Nanobody variants against an Enterobacterales excisionase

The target is an excisionase from Enterobacterales.

Target sequence: MINLDCIPISAYCQYTGESVEAINKRLQRQFWIEGVHVLKVNGAKERWIDLVEVSKWARRNKMNLSSLGG

Starting nanobody, numbered sequentially rather than by an antibody scheme: ELQLVESGGGLVQAGGSLTVSCAASGDISGIVIMGWSRQAPGKERELVAEIFMLGRTNYADTVKGRFTISRDNAKNTLYLQMNSLKPEDTAMYYCAAIRAVDLRAEVHWGQGTQVTVSG

Modelled complex:
């Protein structure tokens, strides 16, 4: 694989223990963005998670939480 | 709640090696990044190394080639192998995990383990 860290949403949920509902809510509330963190490909059976984008999102929130929570 | 417990710190001679460990327990769901940071007396905490879900790693320039981060997913344990240690590596080493929880990312820290390099 060249530079892709993308996995099906079911694999992401199995790996992390998160639910699809949690991901859907994150998208609904625009904390995650369709086409960025979660990808829908025409003809695909399920959505995919872009782990690089999830990592970037987590890092931005890490810095904010660290400065607020100490 | 997620709990992170470091171990393996100690006193080591310059040029020596040491491995520190971080056991994750409790609510381990949603962990997307784990890593090690260190803080020497009078200095700011700095990132040392981090590891992502599929094993991609990132290192501070000051430790590249000497330190190796790894994770045993079956044991939920994070490791930092430190070789060619220098007195300036002396610091409290903290394990951290970033969890996707509900709508946001949460950062969790361990209590730290002291590494002292005499030289």
């Amino acid at each position: 694989m060249i530079n892709l860290d993308c996995i099906p949403i079911s694999a992401y949920c199995q790996y992390t223990g998160e639910s699809v509902e949690a991901i859907n809510k994150r998208l609904q509330r625009q904390f995650w963005i369709e086409g960025v963190h979660v990808l829908k490909v025409n003809g695909a059976k399920e959505r995919w998670i872009d782990l690089v984008e999830v990592s970037k999102w987590a890092r931005r929130n890490k810095m904010n939480l660290s400065s607020l929570g100490g | 709640e997620l709990q992170l417990v470091e171990s393996g710190g100690g006193l080591v001679q310059a040029g020596g090696s040491l491995t520190v460990s971080c056991a994750a327990s409790g609510d381990i769901s949603g962990i997307v990044i784990m890593g090690w940071s260190r803080q020497a007396p009078g200095k700011e905490r700095e990132l040392v190394a981090e590891i992502f879900m599929l094993g991609r790693t990132n290192y501070a320039d000051t430790v590249k080639g000497r330190f190796t981060i790894s994770r045993d997913n079956a044991k939920n344990t994070l490791y930092l192998q430190m070789n060619s240690l220098k007195p300036e590596d002396t610091a409290m080493y903290y394990c951290a995990a970033i969890r996707a929880v509900d709508l946001r990312a949460e950062v969790h820290w361990g209590q730290g383990t002291q590494v002292t390099v005499s030289g």

All structures and binding effects are predictions from computer-generated interfaces, not measurements.

In trial 1, Arg56His + Asn58Trp + Asp102Met + Arg104Val likely makes the nanobody a looser binder than the starting design. Neither molecule can be placed reliably on the target, so contacts cannot explain the effect of these CDR2 and CDR3 changes. The starting design remains the template, the best design so far, on which each trial is built.

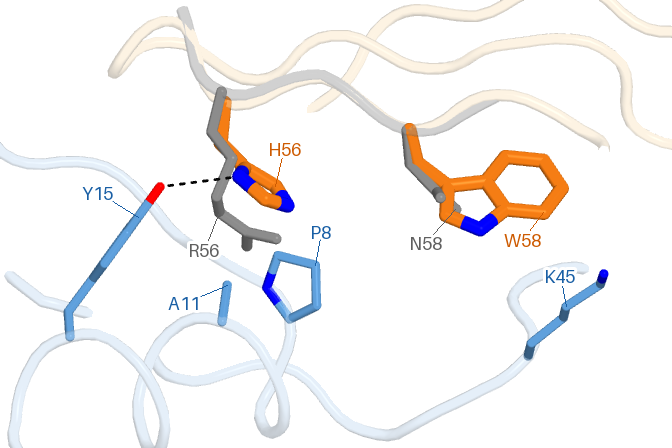
Arg56His + Asn58Trp near target Pro8, Ala11, Tyr15 and Lys45, with the old binder laid onto the new pose (old side chains gray, new ones orange, target residues blue). Each close-up shows one of several predicted models, with close polar atoms joined by dashes; a bond that most other predictions lack is treated as absent in the text.

In trial 2, Arg104Tyr, swapped into the template, is predicted to boost binding. The binder now takes a defined position, with this CDR3 tyrosine against target Phe31 and Met63. An aromatic ring plausibly suits these nonpolar side chains better than a charged arginine does. The change is kept.

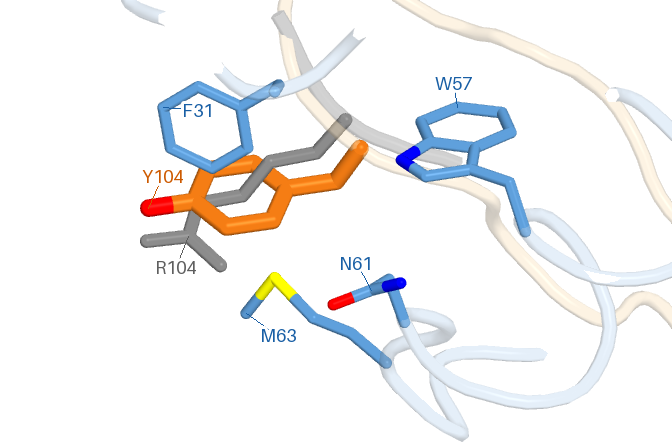
Arg104Tyr with target Phe31, Trp57, Asn61 and Met63.

The Ile33Thr variant of trial 3 shows reduced predicted binding. In the template, this CDR1 isoleucine rests against Ser55 and Arg59 on a target helix, whereas the variant has no reliable placement. The smaller, more polar threonine may cover that helical surface less well. Isoleucine stays.

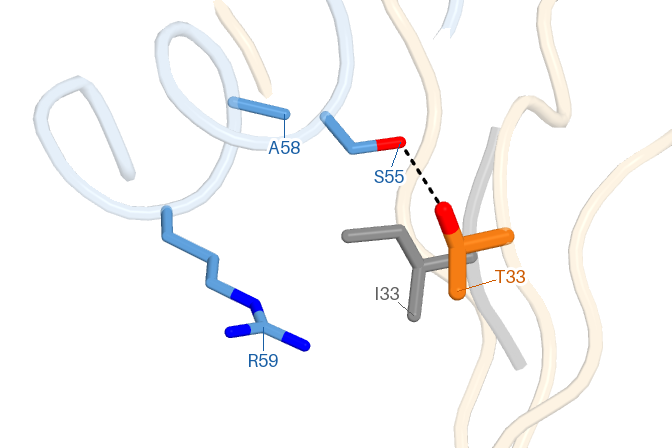
Ile33Thr with target Ser55, Ala58 and Arg59.

In trial 4, modelled binding under Gly30Arg + Ile33Gln + Ala100Glu + Tyr104Arg is severely impaired. In the template, binder Gly30 forms a backbone hydrogen bond with target Thr16, while Ile33 meets target Ser55 and Arg59, Ala100 meets target Trp57, and Tyr104 meets target Phe31 and Met63. The variant cannot be positioned with confidence. Long polar or charged side chains probably disrupt this packing, but no single change can be blamed, and none is kept.

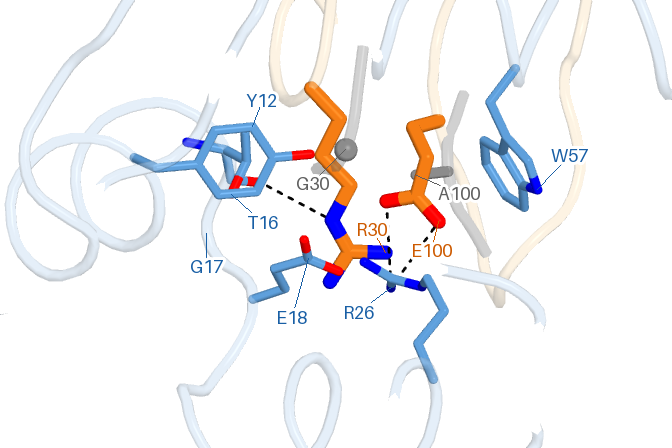
Ala100Glu + Gly30Arg with target Tyr12, Thr16, Gly17, Glu18, Arg26 and Trp57.

In trial 5, Met53Ile likely leaves binding neither tighter nor looser. The CDR2 methionine contacts target Tyr12, Tyr15, Thr16 and Leu51, with a backbone hydrogen bond to Tyr15. Isoleucine retains only Tyr12 and Leu51, and binder Ala105 loses contact with target Lys62. The lost interactions appear to matter little, and the template is unchanged.

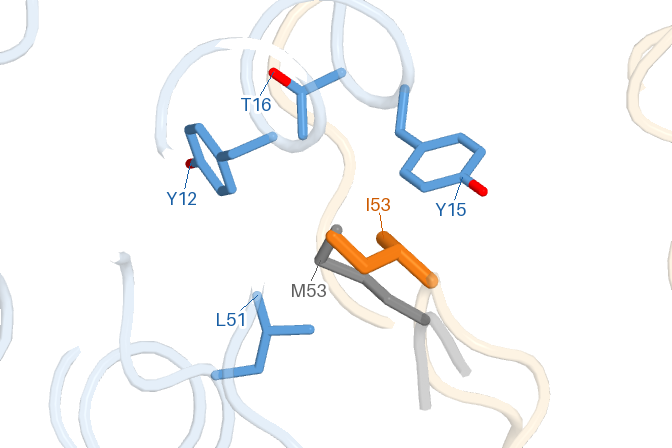
Met53Ile with target Tyr12, Tyr15, Thr16 and Leu51.

Introduced in trial 6, Val32Leu is expected to strengthen binding. Valine at this CDR1 position reaches only target Val54, while leucine also reaches the aromatic Tyr12 and Trp57. The extra carbon seems to fill a hydrophobic site more completely. The gain comes even though binder Tyr104 and Ala105 lose their respective packing against target Met63 and Lys62, and Ala105 loses its backbone hydrogen bond to Met63. Leu32 joins the template.

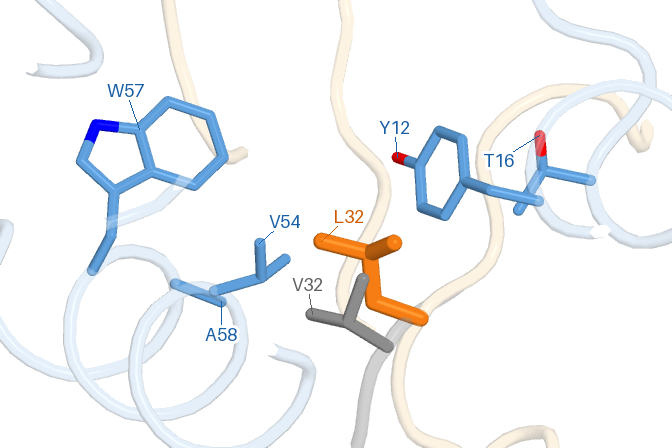
Val32Leu with target Tyr12, Thr16, Val54, Trp57 and Ala58.

The Ala100Tyr variant of trial 7 shows greatly reduced computed binding. The CDR3 alanine lies against target Trp57, and with tyrosine no dependable binding geometry emerges. A site that accommodates a methyl group probably has no room for a phenol ring. Alanine is retained.

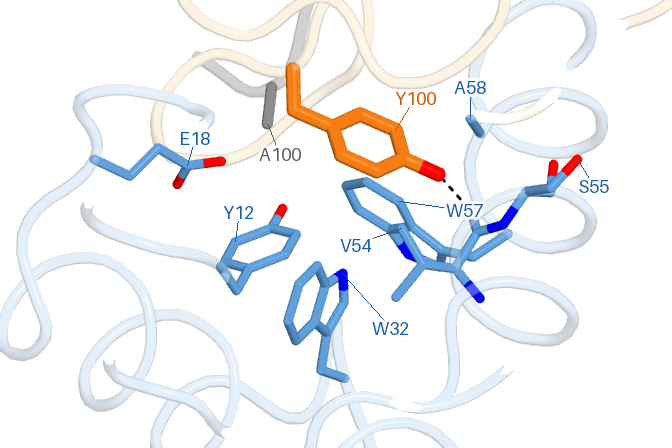
Ala100Tyr with target Tyr12, Glu18, Trp32, Val54 and Trp57.

In trial 8, predicted binding under Ser29Gly is impaired. The CDR1 serine sits against target Gly17, whereas glycine only grazes target Thr16. Binder Ala105 regains its contact with target Lys62 and its backbone bond to Met63, but this does not compensate. Removing the side chain may cost local packing and make the loop more flexible. The change is dropped.

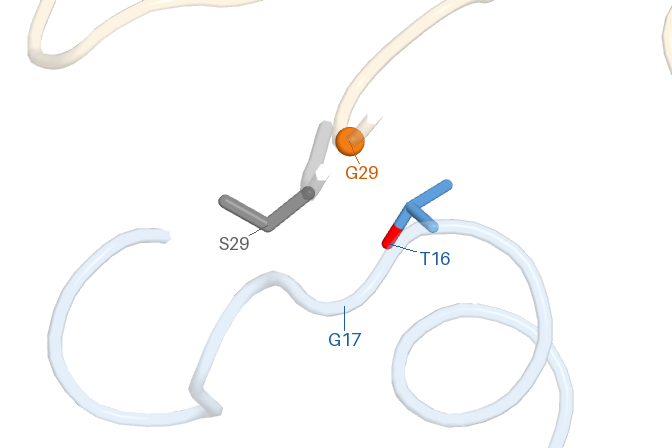
Ser29Gly with target Thr16 and Gly17.

In trial 9, Leu103Gly likely yields a looser binder than the template. The CDR3 leucine nestles among target Lys25, Arg26, Arg29 and Phe31, while glycine makes only marginal contact with Phe31, Trp57 and Asn61. The salt bridge from binder Asp102 to target Lys25 disappears, as does the packing of binder Ile98 on target Ala58. Binder Tyr104 trades target Phe31 for Met63, and Ala105 gains backbone bonds to target Asn61 and Met63. The leucine thus appears to hold its neighbours in place, and it stays.

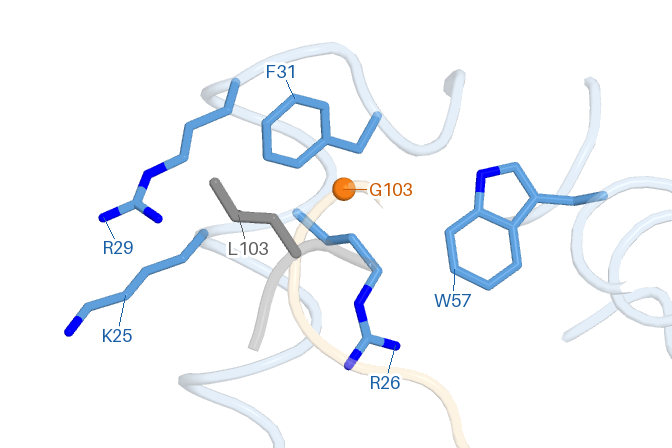
Leu103Gly with target Lys25, Arg26, Arg29, Phe31 and Trp57.

Swapped into the template in trial 10, Val107Met does not appreciably alter modelled binding. The CDR3 valine touches target Leu65. Methionine instead lies against target Lys62 and forms backbone hydrogen bonds with Met63 and Leu65. This target loop seems to accept either arrangement, and the template keeps valine.

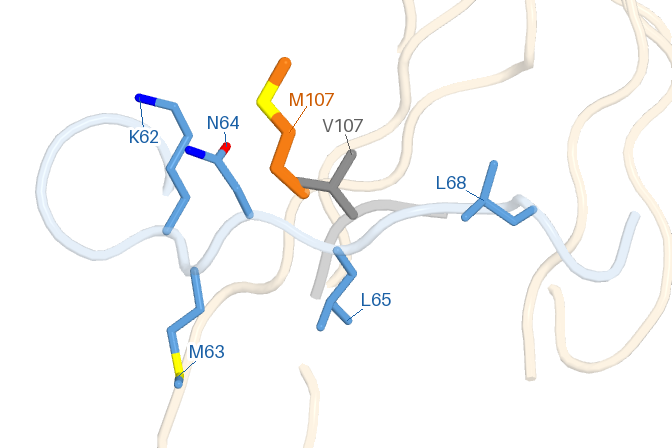
Val107Met with target Lys62, Met63, Asn64, Leu65 and Leu68.

The Glu106Val variant of trial 11 shows improved predicted binding. The glutamate only brushes target Asn64 and the valine only brushes Met63, so direct contacts at this CDR3 position explain little. Elsewhere, binder Ile33 gains contact with target Arg59, Tyr104 with target Met63, and Ala105 recovers its backbone bond to Met63, although Leu103 loses target Arg26. Valine favors an extended backbone and may help align CDR3 with the target loop. The change is carried forward.

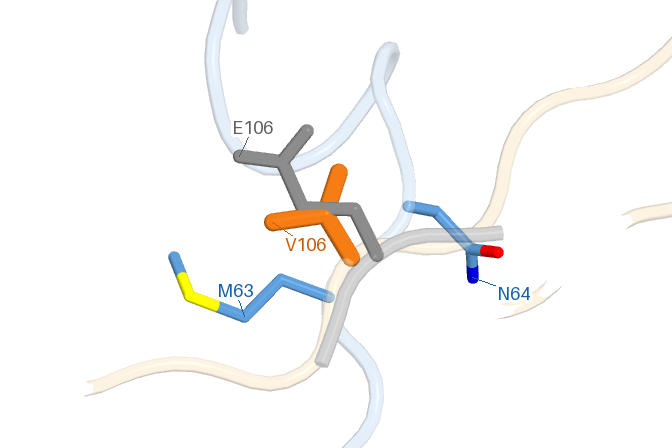
Glu106Val with target Met63 and Asn64.

In trial 12, computed binding under Leu103His is strongly impaired. Leucine contacts target Lys25, Arg29 and Phe31, but histidine keeps only Phe31. Binder Asp102 again loses its salt bridge to target Lys25, and binder Tyr104 leaves target Phe31. A flat, polar ring is probably a poor match for the aliphatic stems of lysine and arginine. The template is unchanged.

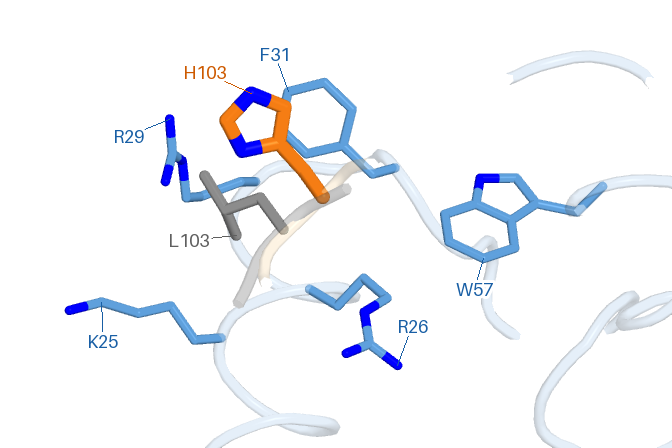
Leu103His with target Lys25, Arg26, Arg29, Phe31 and Trp57.

In trial 13, Phe52Thr likely makes the nanobody a tighter binder. The CDR2 phenylalanine presses on target Ser55, whereas threonine scarcely reaches Ser55 and Arg59, and binder Leu54 gains contact with target Asp5. Removing a bulky ring from beside a small polar residue may let CDR2 settle more comfortably. Thr52 enters the template.

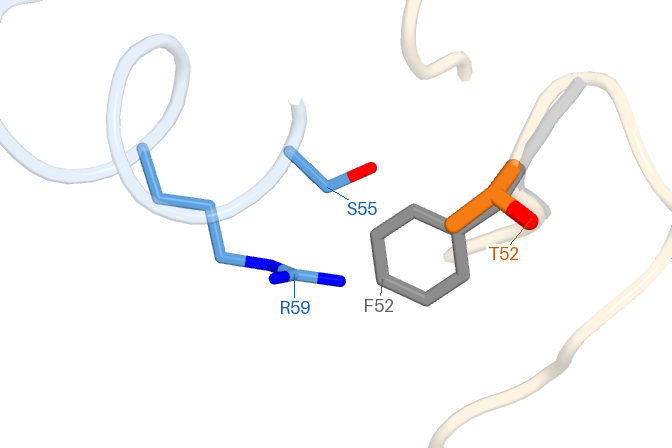
Phe52Thr with target Ser55 and Arg59.

Placed in the template in trial 14, Leu103Glu is predicted to impair binding sharply. Glutamate keeps the contact with target Phe31 and forms a salt bridge with Arg29, but gives up leucine's packing against Lys25 and Arg29. As with glycine and histidine, binder Asp102 and Tyr104 lose their respective links to target Lys25 and Phe31. The new charge pair apparently cannot replace a nonpolar fit, even in this basic patch. Leucine stays.

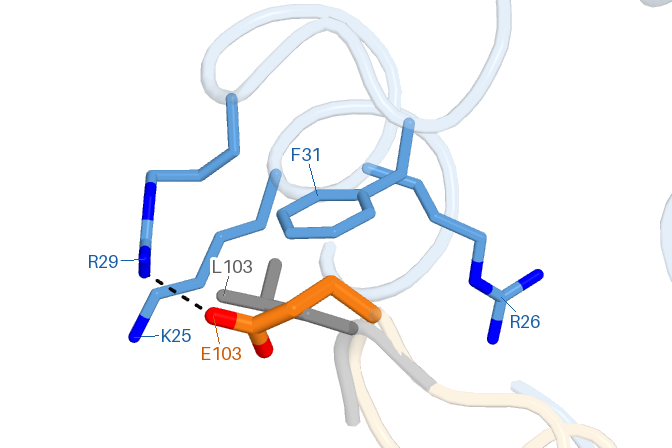
Leu103Glu with target Lys25, Arg26, Arg29 and Phe31.

The Ala105Asp variant of trial 15 shows much weaker modelled binding. The CDR3 alanine is tucked against target Trp57, Ala58 and Lys62, with its backbone hydrogen-bonded to that of Met63. The variant's placement is uncertain, plausibly because aspartate would bury a charge in a tight, largely nonpolar site. The change is discarded.

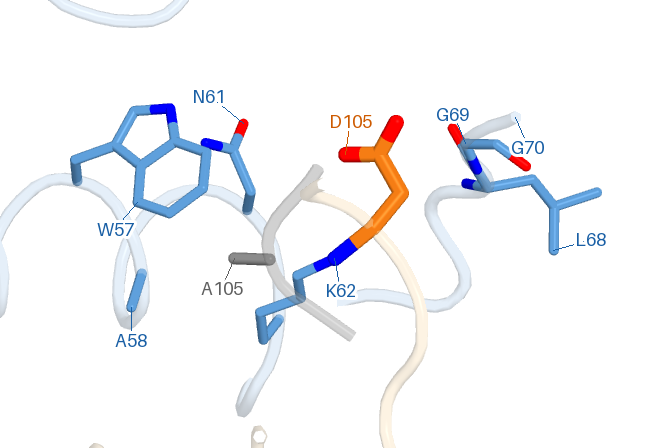
Ala105Asp with target Trp57, Ala58, Asn61, Lys62 and Leu68.

In trial 16, predicted binding under Gly30Ile + Glu50Tyr + Arg56Leu + Leu103His is heavily impaired. In the template, binder Glu50 and Arg56 form salt bridges with target Arg59 and Asp5, respectively. Binder Gly30 bonds to the backbone of target Thr16, and Leu103 sits among target Lys25, Arg29 and Phe31. The variant has no trustworthy pose. Removing both charges may contribute, but Leu103His was already very damaging alone, so the cost of the other changes is unknown. None is kept.

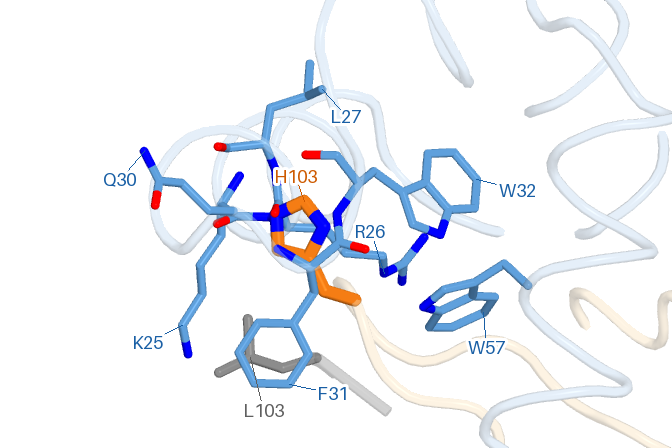
Leu103His with target Lys25, Arg26, Gln30, Phe31 and Trp57, with the variant laid onto the earlier design's pose.

In trial 17, Ile28Thr + Ser29Thr + Met53Leu + Leu54Gln likely gives a tighter binder than the template. In CDR1, residue 28 only skims target Thr16 before and after, while Thr29 rests against target Gly17 and Glu18, where serine had only glancing contact with Thr16 and Gly17. In CDR2, Leu53 keeps target Tyr12 and Thr16 but loses Leu51 and Tyr15, including the backbone hydrogen bond. Binder Gln54 still touches target Leu51 and replaces leucine's packing on target Asp5 with a hydrogen bond, a natural pairing of amide and carboxylate. The new contacts at binder positions 29 and 54 may explain the gain, but neither change is tested alone. All four are kept.

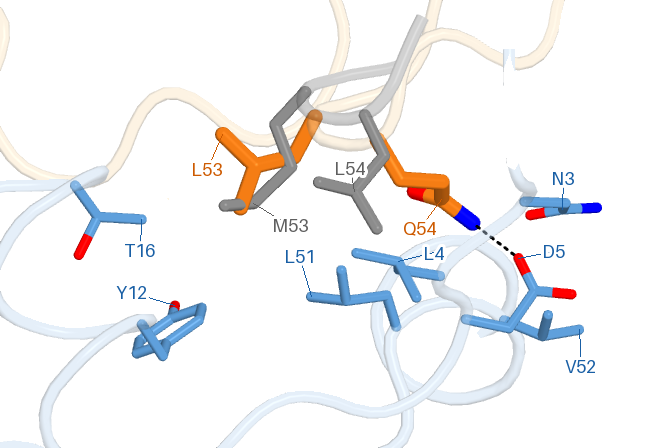
Met53Leu + Leu54Gln with target Asp5, Tyr12, Thr16, Leu51 and Val52.

The best design overall carries Ile28Thr + Ser29Thr + Val32Leu + Phe52Thr + Met53Leu + Leu54Gln + Arg104Tyr + Glu106Val. It is predicted to bind far better than the starting design, through a confidently modelled interface.

Final sequence: ELQLVESGGGLVQAGGSLTVSCAASGDTTGILIMGWSRQAPGKERELVAEITLQGRTNYADTVKGRFTISRDNAKNTLYLQMNSLKPEDTAMYYCAAIRAVDLYAVVHWGQGTQVTVSG

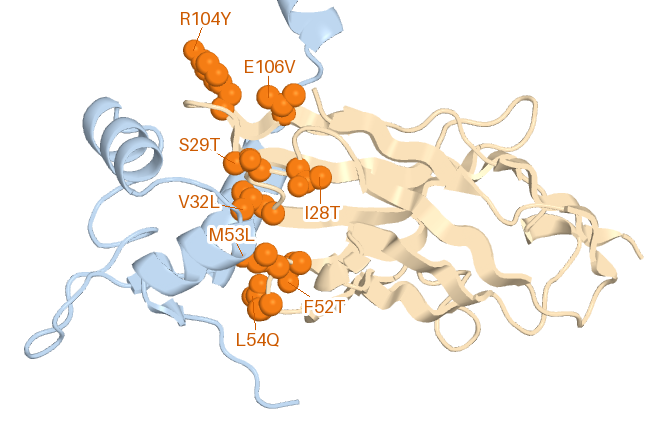
The whole final complex, with the target pale blue, the binder pale orange and side chains that differ from the start as orange spheres.

The predictions favor a binder that covers the target surface around Phe31, Trp57 and Tyr12 with closely fitted nonpolar side chains. In CDR3, this means leucine at 103 against target Lys25, Arg29 and Phe31, tyrosine at 104 against target Phe31 and Met63, and small alanines at 100 and 105 beside target Trp57. Valine is preferred to glutamate at 106, near where the binder backbone pairs with target Met63. In CDR1, leucine at 32 and isoleucine at 33 cover the target's helical face, and position 29 fares better with a small hydroxyl side chain than with glycine.

Polar contacts surround this core: binder Glu50 with target Arg59, binder Gln54 and Arg56 with target Asp5, and binder Asp102 with target Lys25, though none is tested in isolation. Binder position 52 does better with threonine than phenylalanine, and positions 53 and 107 tolerate the hydrophobic alternatives tried. The predictions disfavor bulk at 100, arginine at 104, aspartate at 105, a smaller polar residue at 33, and every tested replacement of Leu103, even one that adds a salt bridge.